Student: A tyrosine on one of the target's loops lies against two helices of this 91-residue minibinder. The target is an MmcQ/YjbR family DNA-binding protein from an Actinomycetes bacterium.

Target sequence: MADWDAVRKLGLAYPEVEESTTYGQPGLRVRRKLFAWMSPSEVGALCIRVDPDEKELLLESNADAYFTTPHYANYPALLVRFEHIGRDELAKRIEDAWLLRAPKRVVAEFLAEKMKHAGIEPATSGQRSEPGRLPRAAG

Starting binder: SRMVRRLRRAERLAREALRAYRRTGDRREFRRRMREIFDELERVEREAEEIDEKIRFLPGLFTEEEKREIFRIMYFLDYVIDIAMDIYDLV

Modelled complex:
Amino acid sequence: MADWDAVRKLGLAYPEVEESTTYGQPGLRVRRKLFAWMSPSEVGALCIRVDPDEKELLLESNADAYFTTPHYANYPALLVRFEHIGRDELAKRIEDAWLLRAPKRVVAEFLAEKMKHAGIEPATSGQRSEPGRLPRAAG
Amino acid sequence: SRMVRRLRRAERLAREALRAYRRTGDRREFRRRMREIFDELERVEREAEEIDEKIRFLPGLFTEEEKREIFRIMYFLDYVIDIAMDIYDLV
Repeated sequence: MADWDAVRKLGLAYPEVEESTTYGQPGLRVRRKLFAWMSPSEVGALCIRVDPDEKELLLESNADAYFTTPHYANYPALLVRFEHIGRDELAKRIEDAWLLRAPKRVVAEFLAEKMKHAGIEPATSGQRSEPGRLPRAAG
Repeated sequence: SRMVRRLRRAERLAREALRAYRRTGDRREFRRRMREIFDELERVEREAEEIDEKIRFLPGLFTEEEKREIFRIMYFLDYVIDIAMDIYDLV
């Protein structure tokens, strides 16, 4: 079963991530923006930053792992039950949350380095960065 | 709100900096103006994130209208940052 230690290890592998404590709850920030944190009211539940459209899909597709509360109903965050999420799915959620909050230049550098590390060579490619961050529907 | 006016101003100034660069070719002045704009956007971002943290951790502190307003501001902030970065990359 995953826990905060698993989330911390996953998230700290990403550029510019630091752990913080806010109102007594641990969290992960990229350039000061929280993207994962422990719920102050739903004891033991992980909160993650999520695209609002993706939130709806996840709630419908995996209600055992994902839930929300009245407090977060209109907020771009999703609650996660550690006992019902696999490690691969948790890693995906952490990466997506980081991608949503990280500055676009940080994301572009990360993706370029990831390609080089995986042995994918852009021998003839332009090293064109990804387009700027897509607009987010926050509320 | 005051943050919305700051964001509108930042967007306008970024577009003006690009137009001025296209008239003059002065990259140093363009970079100086854009740095000031990014500094202001960072300040607005910090202020907005402080409110957002309270919303996340302090239930009942804000009305639903106030929560929607801060989400609207954060969405607009992301939009303005993207525009400013796109402008910066053009030069």

What surrounds that tyrosine?

Tutor: It is the target's Y75, met by binder D52, I55 and R56 on helix 2 and F71 on helix 3. Nearby, binder F57 rests on a largely nonpolar patch that includes target Y23, L34 and W37, while binder glutamates pair with target R29, R32, K33 and R101. All these structures come from models, and every effect on binding is predicted from them rather than measured.

Student: What does D52I, on helix 2, do?

Tutor: It comes out far behind the start in the prediction. Binder D52 hydrogen-bonds to target Y75 and lies against it. An isoleucine side chain cannot make that bond, which may be why the mutant has no reliable placement.

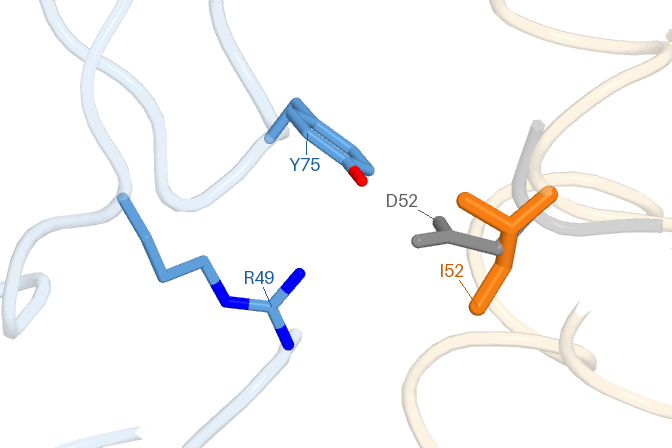
D52I beside target R49 and Y75, with the old side chain gray, the new one orange and target residues blue. In every panel, a dashed line is a polar contact in that particular model; the text counts only contacts that most of the models share.

Student: And the binder edits R31E and Y75I together?

Tutor: They are expected to reduce affinity sharply. Binder R31, on helix 2, has no lasting target contact, while the binder's own Y75, on helix 3, leans on target R136. The mutant cannot be positioned with confidence. Losing the ring is a plausible cause, but neither edit is tested alone.

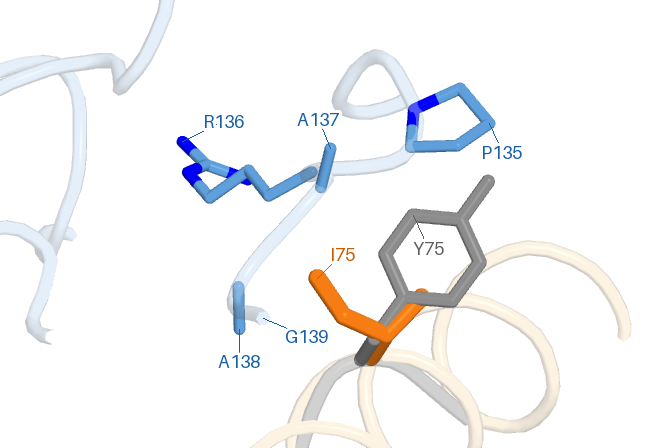
Binder edit Y75I near the target stretch from P135 to G139.

Student: How about F57K with M85D?

Tutor: The pair is predicted to be harmless, with no clear gain, so the start remains the running best. The binder sits differently, however. K57 on helix 2 gives up the patch that F57 covers, and position 85 on helix 3 trades target R105 for P103. A similar outcome can hide a different interface.

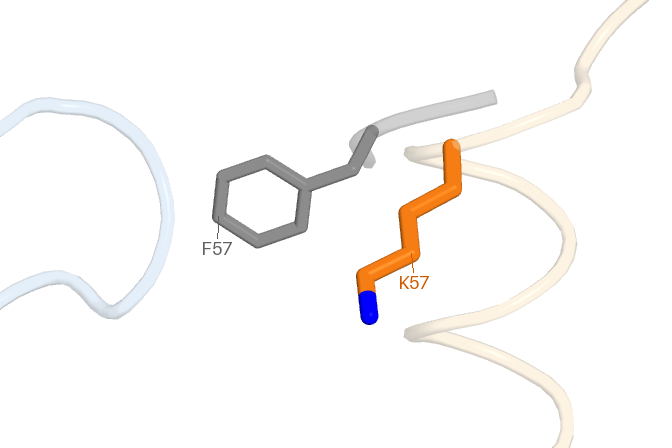
F57K, with no target residue close enough to be drawn.

Student: Does Y88L on helix 3 matter?

Tutor: Predicted affinity hardly changes. The tyrosine only grazes target R105, and leucine finds no regular partner. As the binder shifts, its M85 leaves target R105 and its D78 pairs with target R101, among other changes that may cancel out.

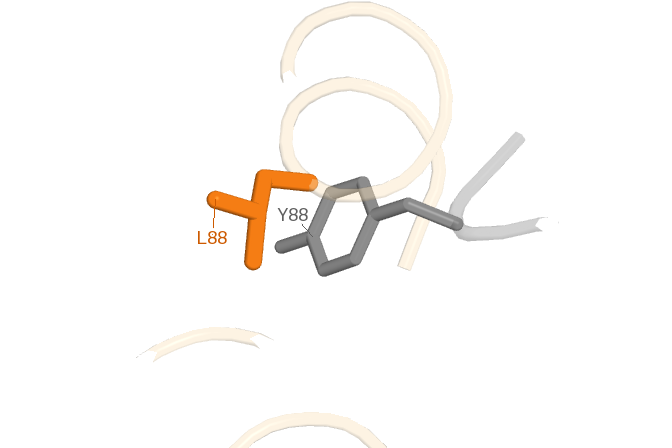
Y88L, with no target residue within drawing range.

Student: What about L58K, in the loop after helix 2?

Tutor: This mutant is expected to be a weaker binder. L58 rests against target Y23, and with lysine no dependable arrangement emerges. A charged, flexible chain probably covers that ring less well.

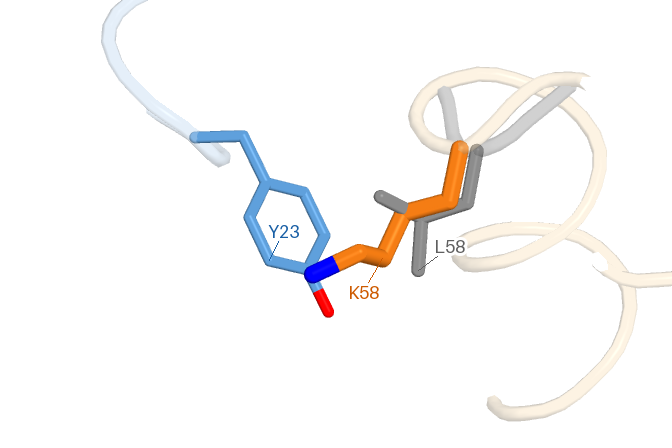
L58K next to target Y23.

Student: What happens with D52M?

Tutor: It is predicted to be very harmful, and its placement is uncertain. Methionine is unbranched and more flexible than isoleucine, so the shared problem seems to be losing aspartate's polar end, which bonds to target Y75.

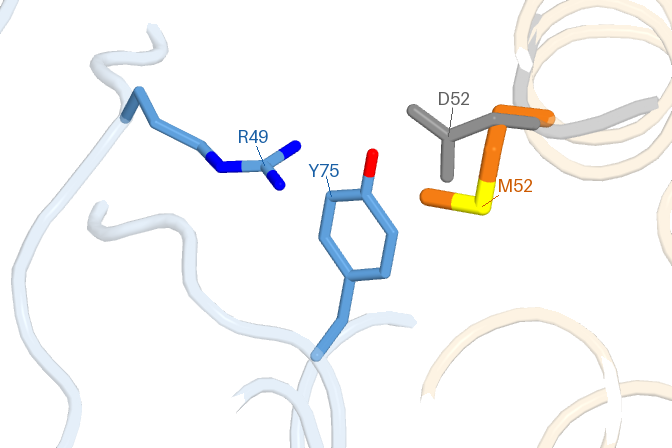
D52M with target R49 and Y75.

Student: And F57L?

Tutor: The prediction puts it far behind, with no convincing fit. Binder F57 spreads across target T22, Y23, Q25, L34, W37 and P40, and leucine may be too small to replace it. The F57K mutant holds level without the ring, but it has a second edit and binds another way in the model.

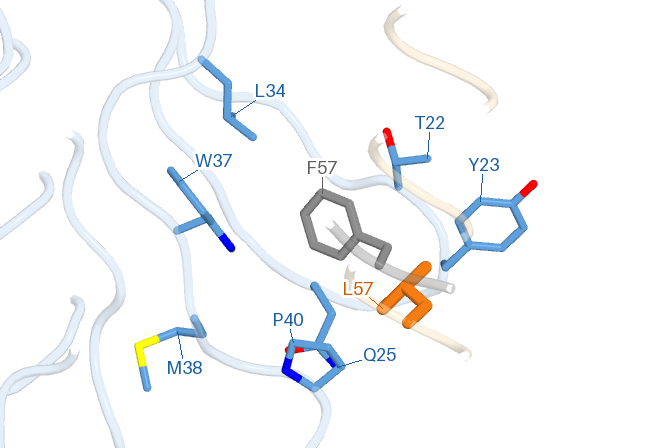
F57L among target T22, Y23, Q25, L34, W37, M38 and P40.

Student: What does the neighbouring edit R56I do?

Tutor: It is expected to enhance affinity greatly, and it becomes the running best. Arginine lies against target L34, W37 and Y75, but brings its positive charge close to target R49. Isoleucine keeps that packing as the binder shifts. It loses a hydrogen bond to target Y75, while its backbone bonds to target H71 as well as Y72. Relief from repulsion is a likely reason for the gain.

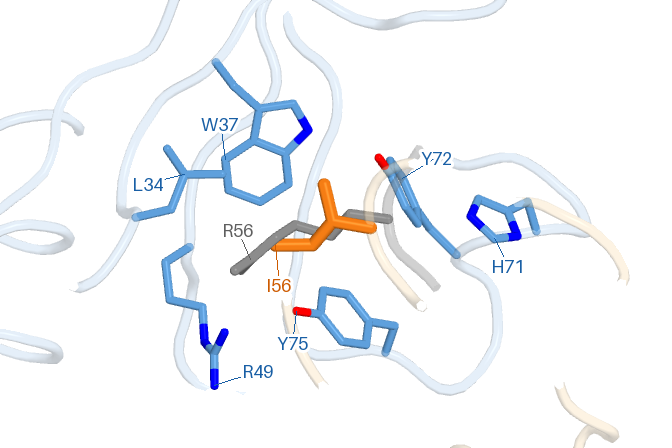
R56I amid target L34, W37, R49, H71, Y72 and Y75.

Student: With I56 carried forward, what about D89Y on helix 3?

Tutor: It comes out level in the prediction and is not kept. Aspartate just brushes target L134, whereas tyrosine meets target R128 and hydrogen-bonds to E130. Binder Y88 meanwhile leaves target L134. Rearranging contacts near the target's C-terminus appears to bring little.

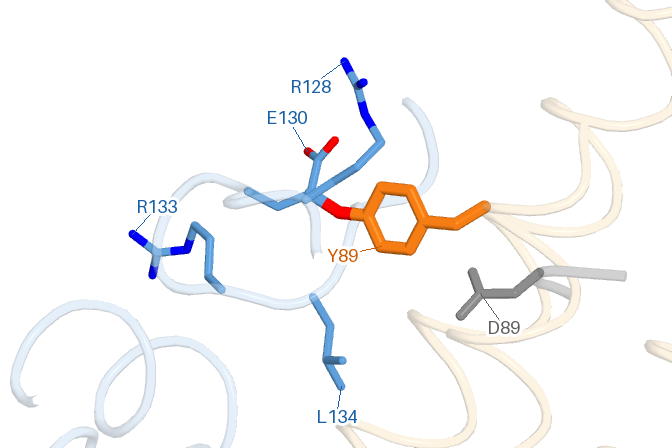
D89Y near target R128, E130, R133 and L134.

Student: How does D52T fare?

Tutor: A weaker binder is expected. In the running best, D52 forms salt bridges with target R49 and R101 besides its hydrogen bond to Y75. Threonine retains only packing against that tyrosine, and binder I55 and I56 lose contacts too. Being small and polar seems insufficient without the charge.

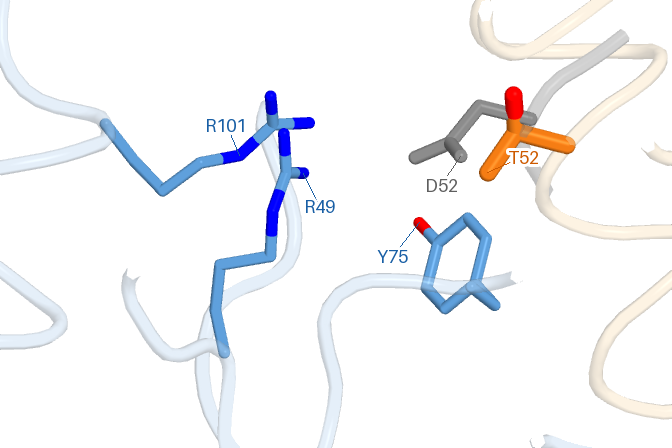
D52T beside target R49, Y75 and R101.

Student: What about E64A, early in helix 3?

Tutor: It comes out ahead in the prediction and joins the running best. Glutamate hydrogen-bonds to target N74, whereas alanine has no persistent contact. The binder shifts, bringing its K67 against target Y75 while its I56 leaves that ring. The contacts do not clearly explain the gain.

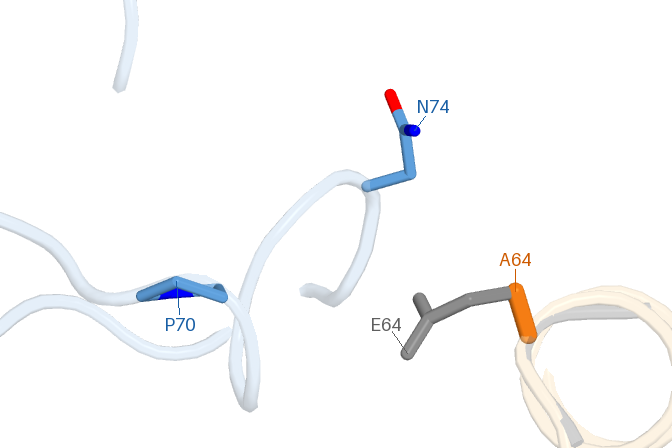
E64A near target P70 and N74.

Student: And F71L with Y79R, both on helix 3?

Tutor: Together they are predicted to be helpful, and both are carried forward. Leucine keeps phenylalanine's contacts with target Y75 and P76 but lets go of target P52. Binder Y79 has no stable partner, and R79 sits near target K104, a like charge. The accompanying shift may improve the fit, but the cause is unclear and neither edit can take the credit alone.

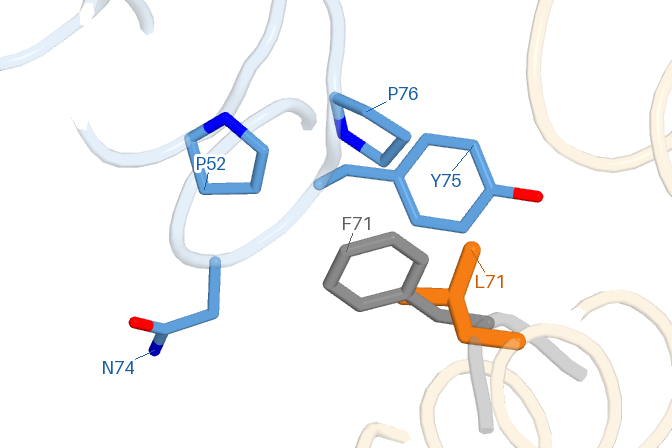
F71L with target P52, N74, Y75 and P76.

Student: What does E49W do on helix 2?

Tutor: It is expected to reduce affinity greatly. Binder E49 lies along target K33 and pairs with R101. Tryptophan touches both but offers no charge, and binder E45 also loses its salt bridge to target K33. Bulk seems a poor substitute for an acid here.

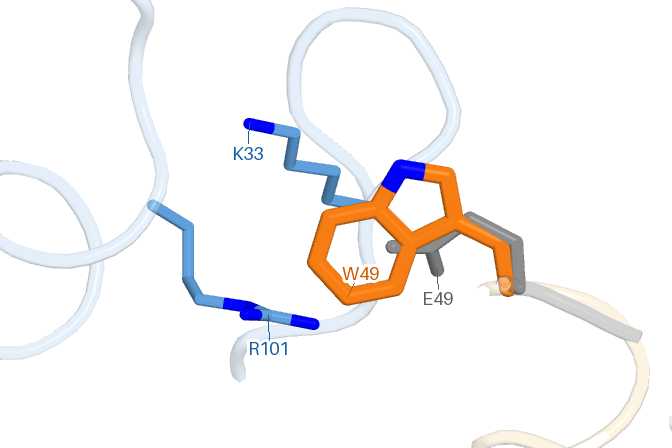
E49W beside target K33 and R101.

Student: And L58P in the loop?

Tutor: That mutant falls far behind in the prediction. Proline still touches target Y23, so the contacts alone do not explain it. The binder does shift, and proline's constrained backbone may distort the loop.

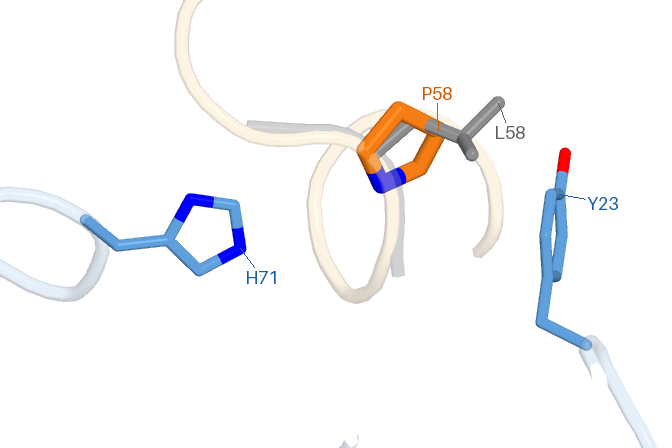
L58P with target Y23 and H71.

Student: What does D89Y do on the present running best?

Tutor: Again it is predicted to be harmless, and again it is left out. Binder D89 has no settled contact here, and tyrosine only skims target R105, so this position looks peripheral.

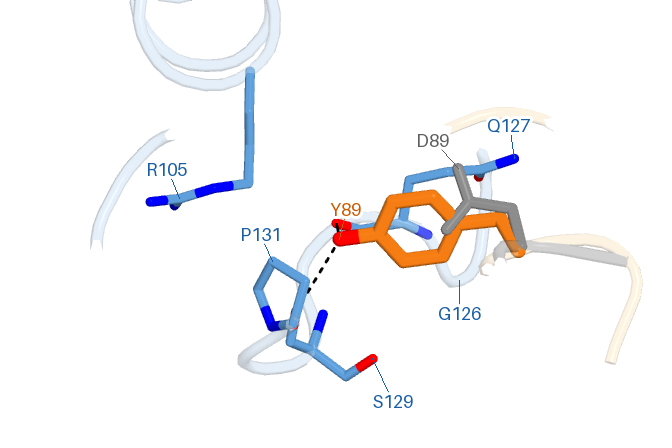
D89Y near target R105, G126, Q127, S129 and P131.

Student: How about K67F on helix 3?

Tutor: It is expected to be a much weaker binder. Lysine lies against target Y75 and hydrogen-bonds to the backbone of target H71. Phenylalanine packs against target N74 and Y75 but cannot donate that bond, which suggests that lysine's polar tip matters.

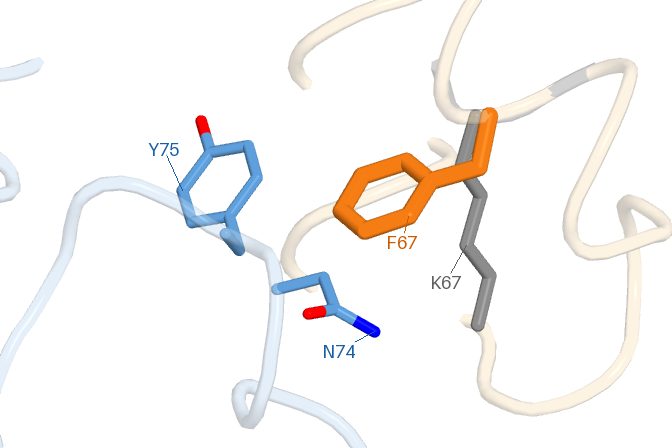
K67F next to target N74 and Y75.

Student: What about I37V with D52L, both on helix 2?

Tutor: The combination is predicted to be very harmful. Binder position 37 has no consistent target contact either way. L52 touches target Y75 but loses the hydrogen bond to it and the salt bridges to target R49 and R101. Given the other edits at 52, D52L is the likelier cause, though it is not isolated.

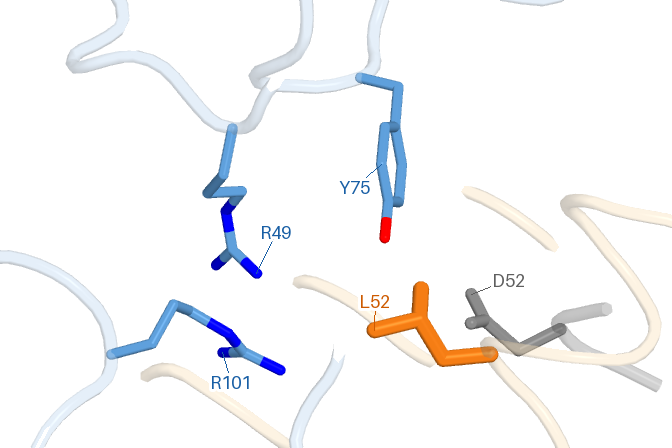
D52L with target R49, Y75 and R101.

Student: And I55Y with P59H?

Tutor: They come out behind in the prediction. Y55 on helix 2 keeps isoleucine's contacts and adds a hydrogen bond to the backbone of target H71, while H59 in the loop rests on that histidine as proline does. Binder D52, however, loses its salt bridge to target R101. That may outweigh the new bond, and either edit could be responsible.

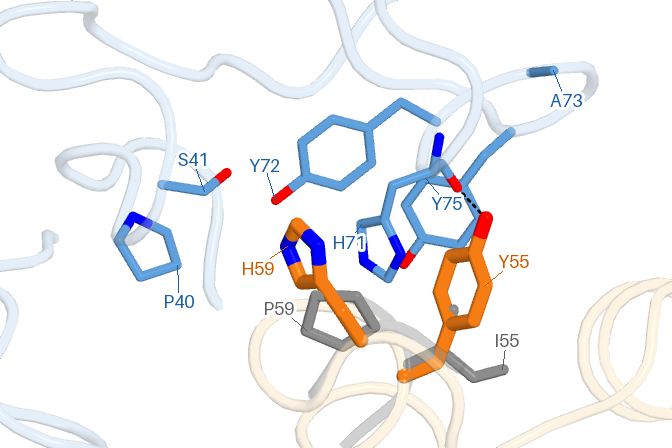
I55Y and P59H among target P40, S41, H71, Y72, A73 and Y75.

Student: What do K54F and M74E do together?

Tutor: They are expected to reduce affinity. Position 54 on helix 2 scarcely reaches target Y23 with either side chain. On helix 3, M74 only brushes target R49 and R101, whereas E74 forms a salt bridge with R49. Binder K67 also comes away from target Y75. Another acid may compete with binder D52 for that arginine, but the contacts leave the cause open.

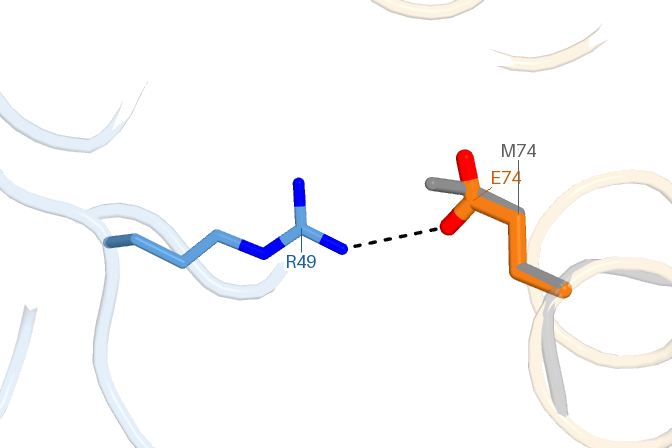
M74E beside target R49.

Student: Which design ranks highest overall?

Tutor: The one carrying R56I, E64A, F71L and Y79R. It is expected to be a much stronger binder than the start, and its interface is modelled with confidence.

Its sequence: SRMVRRLRRAERLAREALRAYRRTGDRREFRRRMREIFDELERVEREAEEIDEKIIFLPGLFTAEEKREILRIMYFLDRVIDIAMDIYDLV

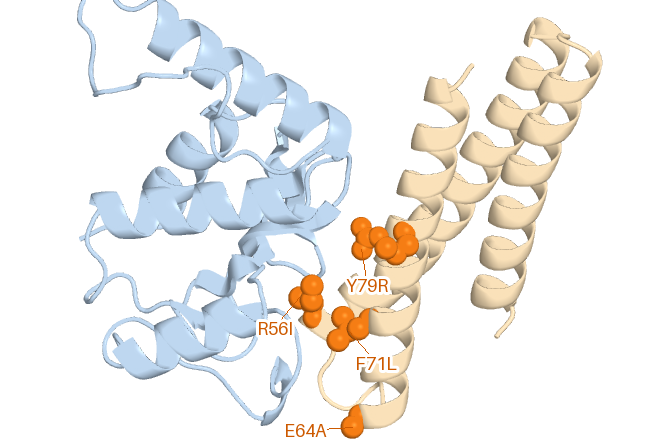
The whole final complex, with the target pale blue, the binder pale orange and side chains that differ from the start as orange spheres.

Student: So what does this target want from a binder?

Tutor: The predictions favor acids facing the target's basic residues. The best supported is binder D52, which links target R49, R101 and Y75, followed by binder E49. Binder E45, E53 and D82 also form salt bridges, though no edit tests them.

Beside the acids, the predictions favor a nonpolar stretch on the binder: I55 against target Y75, I56 against W37, the broad ring of F57 across the patch around L34, and L58 against Y23. On helix 3 they favor K67 reaching the backbone of target H71, alanine at 64, and L71 with R79 as a pair.

In this arrangement, they argue against a positive charge at binder position 56, uncharged replacements at 49 or 52, leucine at 57, lysine or proline at 58, and phenylalanine at 67. The edits at 88 and 89 make little predicted difference, and a new contact is best weighed against whatever it displaces.